Researcher: Which surface does the binder cover on this target, an OmpR/PhoB-type domain-containing protein from Bacillota?

Modeller: It covers one face of a helix, along with neighbouring loop and strand residues. All structures and outcomes here are computed, not measured, so real binding may differ.

Researcher: The target sequence is MKELLARIRAMTRETTAGQDSILRVGNVRLNRATNELSSPDGSFHLTNKEFQMMEYLMSHPKHLISTERFMEKIWGFDSKAEINVVWVYISYLRKKLEALDADVQIKAARNAGYFLEVKA

The starting binder, a 90-residue minibinder, is SNEEKRKKKLRKKIRKIMREIAPIFQEILAYNVVHEEEFKLIEELLKLIEILEENPNLSIEELKELIKKLKELKKRVEELLKKIKEEANQ

How do they meet?

Modeller: The binder's first two helices and their connecting loop lie across the target helix carrying Trp87, Ser91, Tyr92, Arg94 and Lys95. Each design is compared with the parent, the best binder so far, and every substitution is in the binder.

Researcher: What about leucine 52 to proline, in the second helix?

Modeller: It is predicted to be neutral, so the parent stays. Neither residue makes steady contact with the target. Proline often disrupts helices, but no clear cost shows here.

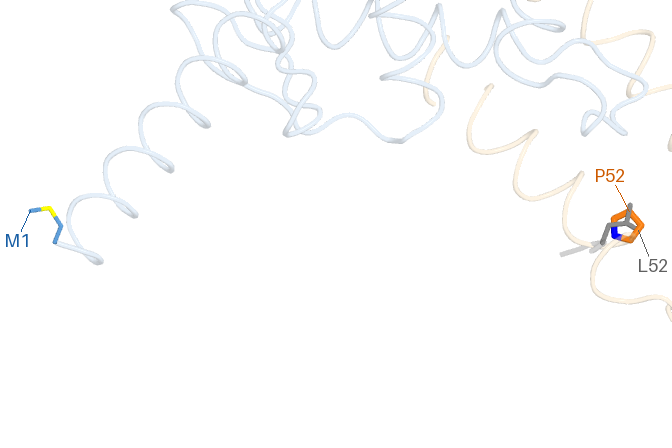
Leucine 52 to proline and target Met1, with the old side chain gray, the new one orange and target residues blue. These views use one predicted model apiece and draw its polar contacts as dashes; the description keeps to bonds found in a majority of the models.

Researcher: And phenylalanine 25 to leucine in the first helix, with glutamate 54 to tyrosine in the second?

Modeller: The pair is predicted to be deleterious, leaving the binder's placement uncertain. The parent's Phe25 rests against target Trp87, while its Glu54 has no steady partner. Losing the aromatic ring may matter, though the substitutions cannot be separated.

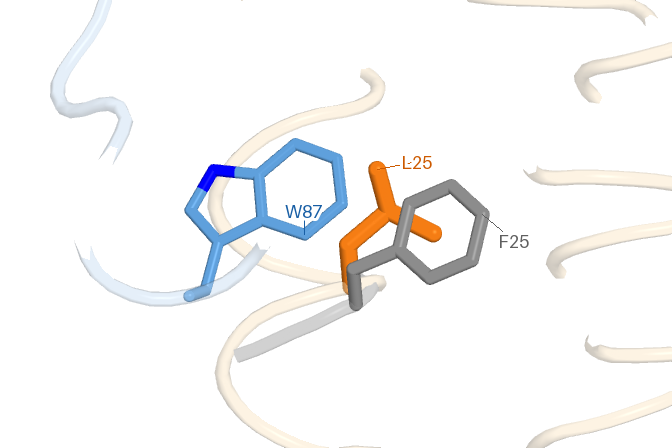
Phenylalanine 25 to leucine, laid onto the parent's pose, with target Trp87.

Researcher: How does glutamate 38 to methionine fare, in the second helix?

Modeller: This is predicted to be damaging. Binder Glu38 hydrogen-bonds to target Ser91, and with methionine no reliable arrangement emerges. The hydroxyl probably needs a better acceptor than methionine offers.

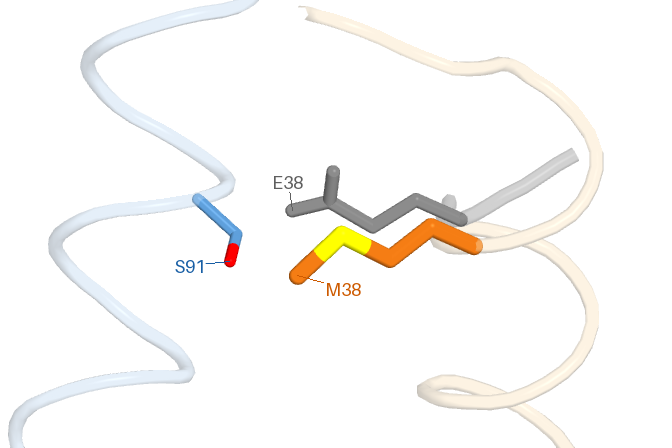
Glutamate 38 to methionine, with target Ser91.

Researcher: Suppose we combine phenylalanine 25 to methionine and glutamate 36 to lysine.

Modeller: That design is predicted to be deleterious and has no dependable binding position. It removes the ring beside target Trp87 and, in the second helix, swaps the salt-bridge partner of target Lys95 for a like charge. Either could be responsible.

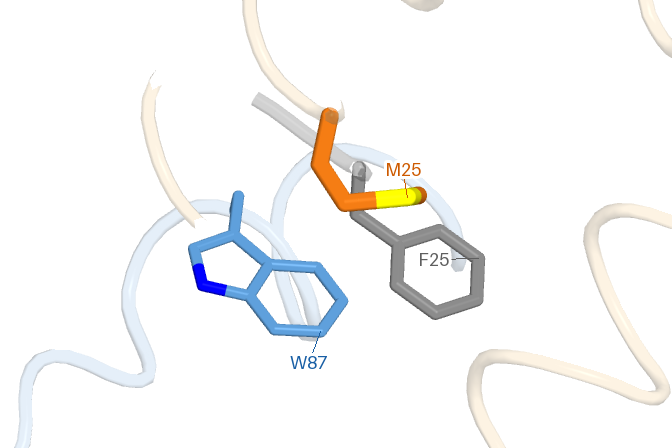
Phenylalanine 25 to methionine, with target Trp87.

Researcher: What does phenylalanine 25 to tyrosine do?

Modeller: It is predicted to be tolerated, without displacing the parent. Tyrosine still meets target Trp87, consistent with an aromatic ring suiting this spot. Binder Ile42 gains contact with target Val88 and Ser91, while binder Phe39 loses Ser91.

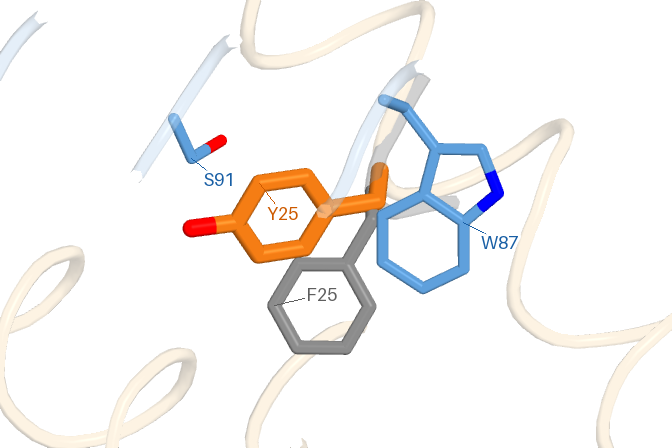
Phenylalanine 25 to tyrosine, with target Trp87 and Ser91.

Researcher: And arginine 15 to leucine, in the first helix, with glutamate 38 to arginine?

Modeller: Together they are predicted to be damaging, and the docking becomes doubtful. The parent's Arg15 has no steady contact. Arginine at 38 cannot accept the hydrogen bond from target Ser91, a plausible but unisolated cause.

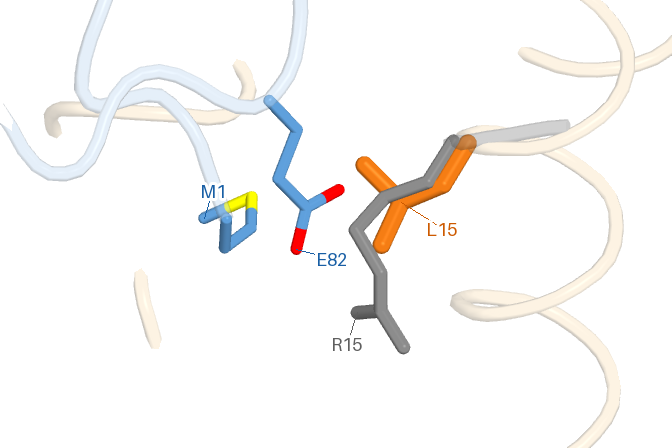
Arginine 15 to leucine, laid onto the parent's pose, with target Met1 and Glu82.

Researcher: What about phenylalanine 39 to aspartate and glutamate 50 to tyrosine, both in the second helix?

Modeller: The combination is predicted to be deleterious, with no trustworthy fit. The parent's Phe39 lies against target Ser91 and Lys95, whereas its Glu50 holds nothing steadily. A charge may be poorly accommodated at 39, but tyrosine could also contribute.

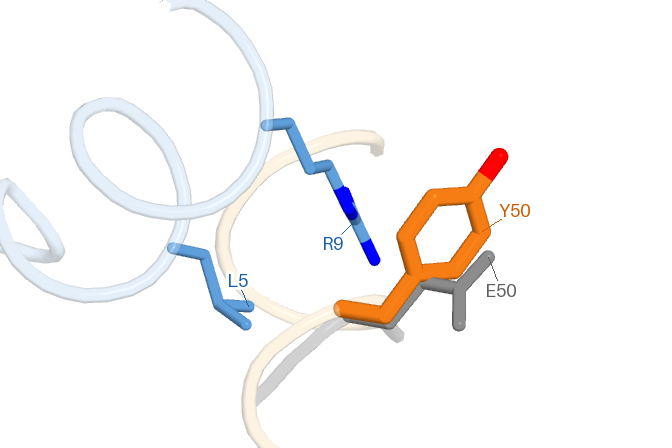
Glutamate 50 to tyrosine, laid onto the parent's pose, with target Leu5 and Arg9.

Researcher: Take valine 34 to tyrosine, in the loop, with phenylalanine 39 to asparagine.

Modeller: This design is predicted to be neutral, and the parent is retained. Binder position 34 loses its contact with target Glu98. Asparagine trades the ring's packing for a hydrogen bond to target Ser91, which may compensate in this setting.

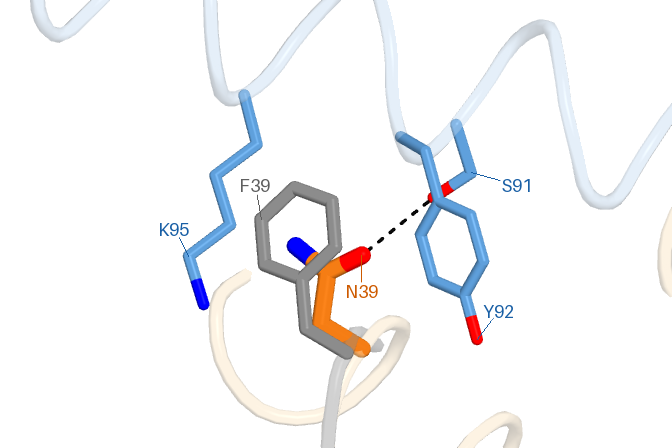
Phenylalanine 39 to asparagine, with target Ser91, Tyr92 and Lys95.

Researcher: How about arginine 11 to methionine and alanine 30 to proline, in the first helix?

Modeller: They are predicted to be damaging, and the complex cannot be placed with confidence. The parent's Arg11 has no steady partner, but its Ala30 touches target Arg110. Proline lacks a backbone amide hydrogen and may distort this helix end, although it is not tested alone.

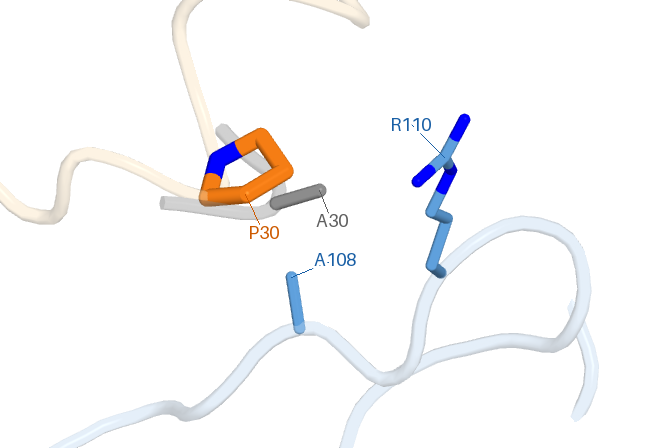
Alanine 30 to proline, with target Ala108 and Arg110.

Researcher: And alanine 30 to phenylalanine, with lysine 85 to glutamate in the third helix?

Modeller: The pair is predicted to be beneficial and becomes the parent. Phenylalanine keeps the contact with target Arg110, plausibly offering it a broader surface, while binder position 85 makes no steady contact either way. Binder Phe39 gains target Tyr92, and binder Asn32 loses its hydrogen bond to the backbone of target Ala108. Neither substitution earns sole credit.

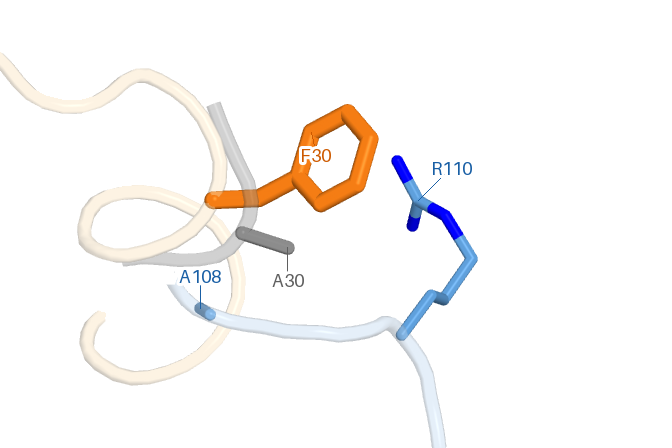
Alanine 30 to phenylalanine, with target Ala108 and Arg110.

Researcher: What happens with isoleucine 42 to methionine, in the second helix?

Modeller: It is predicted to be deleterious, leaving the binding mode unresolved. Binder Ile42 nestles against target Trp87 and Tyr92. Methionine is also hydrophobic, so isoleucine's compact, branched shape probably matters.

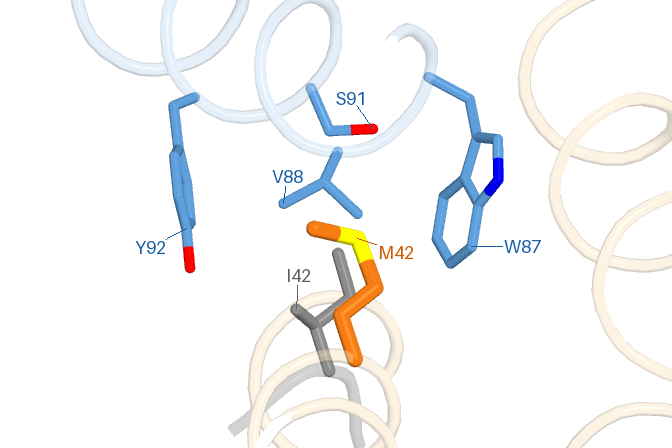
Isoleucine 42 to methionine, with target Trp87, Val88, Ser91 and Tyr92.

Researcher: And glutamate 53 to lysine, in the same helix?

Modeller: That substitution is predicted to be advantageous and is carried forward. Neither side chain steadily touches the target, so contacts do not explain the gain.

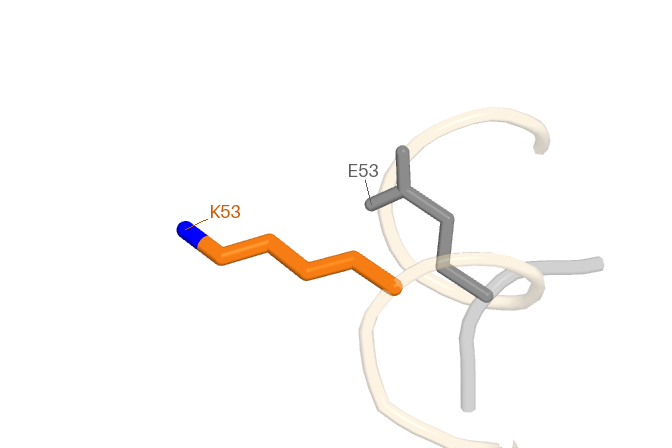
Glutamate 53 to lysine, with no target residue close enough to draw.

Researcher: What about lysine 83 to glutamate, in the third helix?

Modeller: This charge reversal is predicted to be tolerated but is not kept. The position lies away from the target with either residue.

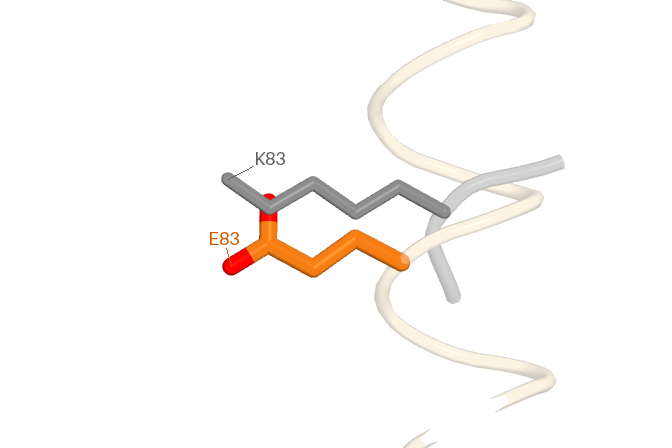
Lysine 83 to glutamate, with no target residue near enough to show.

Researcher: Consider leucine 29 to aspartate, in the first helix, with glutamate 38 to histidine.

Modeller: The design is predicted to be severely damaging, with no credible docking. The parent's Leu29 sits among target Trp87, Ile90, Ser91, Arg94 and Tyr114, and its backbone hydrogen-bonds to Arg94. Burying a carboxylate there is probably costly, and Glu38, the binder's hydrogen-bond partner for Ser91, is replaced too.

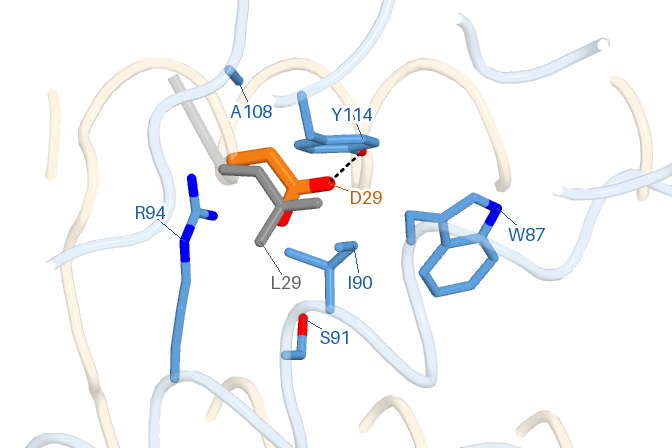
Leucine 29 to aspartate, with target Trp87, Ile90, Ser91, Arg94, Ala108 and Tyr114.

Researcher: And arginine 15 to glutamate with glutamate 27 to alanine, both in the first helix?

Modeller: These are predicted to be deleterious. In the current parent, Arg15 forms a salt bridge with target Glu82, and Glu27 with target Arg110. Both bridges vanish. Binder Phe30 also loses target Ala108 and Ala109, and binder Val34 loses target Lys95, suggesting that the charge pairs help seat the binder.

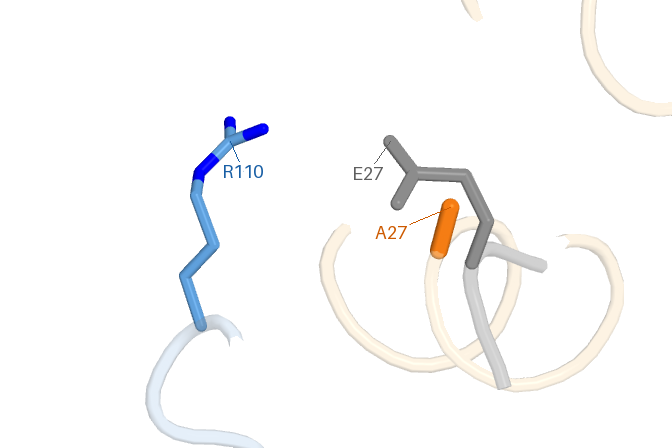
Glutamate 27 to alanine, with target Arg110.

Researcher: What of glutamate 27 to aspartate with phenylalanine 39 to asparagine?

Modeller: This pairing is predicted to be strongly deleterious. Aspartate keeps the bridge to target Arg110, while asparagine exchanges packing against target Ser91, Tyr92 and Lys95 for a hydrogen bond to Ser91. The same asparagine appears in a neutral design from an earlier parent, whose Phe39 does not reach Tyr92. That contact or the shorter acid may matter, but the contacts do not fully explain so large a drop.

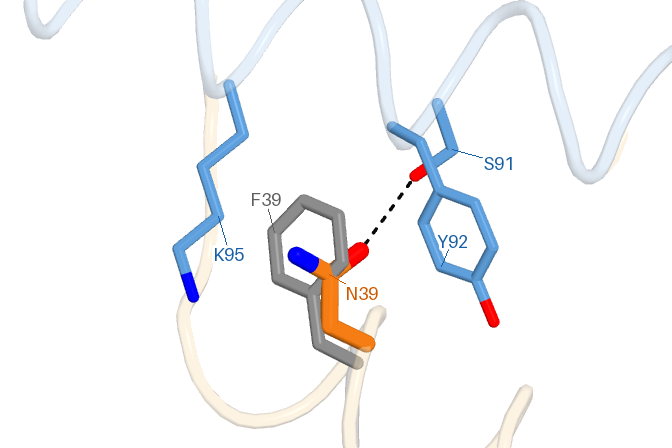
Phenylalanine 39 to asparagine, with target Ser91, Tyr92 and Lys95.

Researcher: And proline 23 to serine in the first helix, with glutamate 43 to aspartate in the second?

Modeller: The design is predicted to be highly beneficial and becomes the parent. Neither position makes steady target contact before or after. Elsewhere, binder Arg19 regains its salt bridge to target Glu82 and touches Ile83, while binder Leu46 meets target Val88. Removing proline may let the first helix settle, though the aspartate could contribute too.

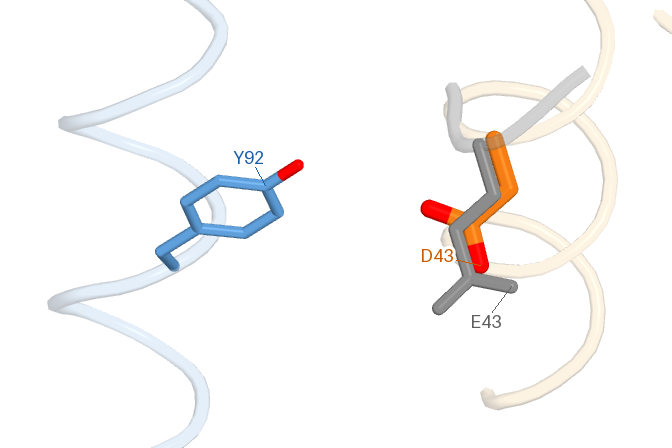
Glutamate 43 to aspartate, with target Tyr92.

Researcher: Which design is best overall?

Modeller: That last one, with a confidently modelled interface and a large predicted advantage over the start. It carries Ser23, Phe30, Asp43, Lys53 and Glu85, and its sequence is SNEEKRKKKLRKKIRKIMREIASIFQEILFYNVVHEEEFKLIDELLKLIEILKENPNLSIEELKELIKKLKELKKRVEELLKKIEEEANQ

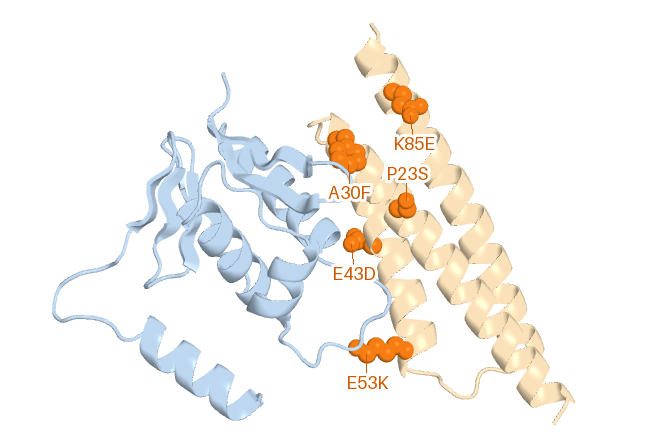
The final complex, with the target pale blue, the binder pale orange and side chains differing from the start as orange spheres.

Researcher: So what does this target want from a binder?

Modeller: The predictions favor a hydrophobic surface around target Trp87, with an aromatic ring at binder position 25, leucine at 29 and isoleucine at 42, supported by Ala22 and Leu45. The best design also sets Phe30 against target Ala108, Ala109 and Arg110, and Phe39 against Ser91, Tyr92 and Lys95.

Around that core, they favor complementary polar groups: binder Glu38 for target Ser91, arginines at 15 and 19 for target Glu82, and glutamates at 27 and 36 for target Arg110 and Lys95.

They argue against methionine at 38 or 42. Less certainly, since these come from paired substitutions, they disfavor aspartate at 29 or 39, proline at 23 or 30, losing the ring at 25 and breaking the salt bridges.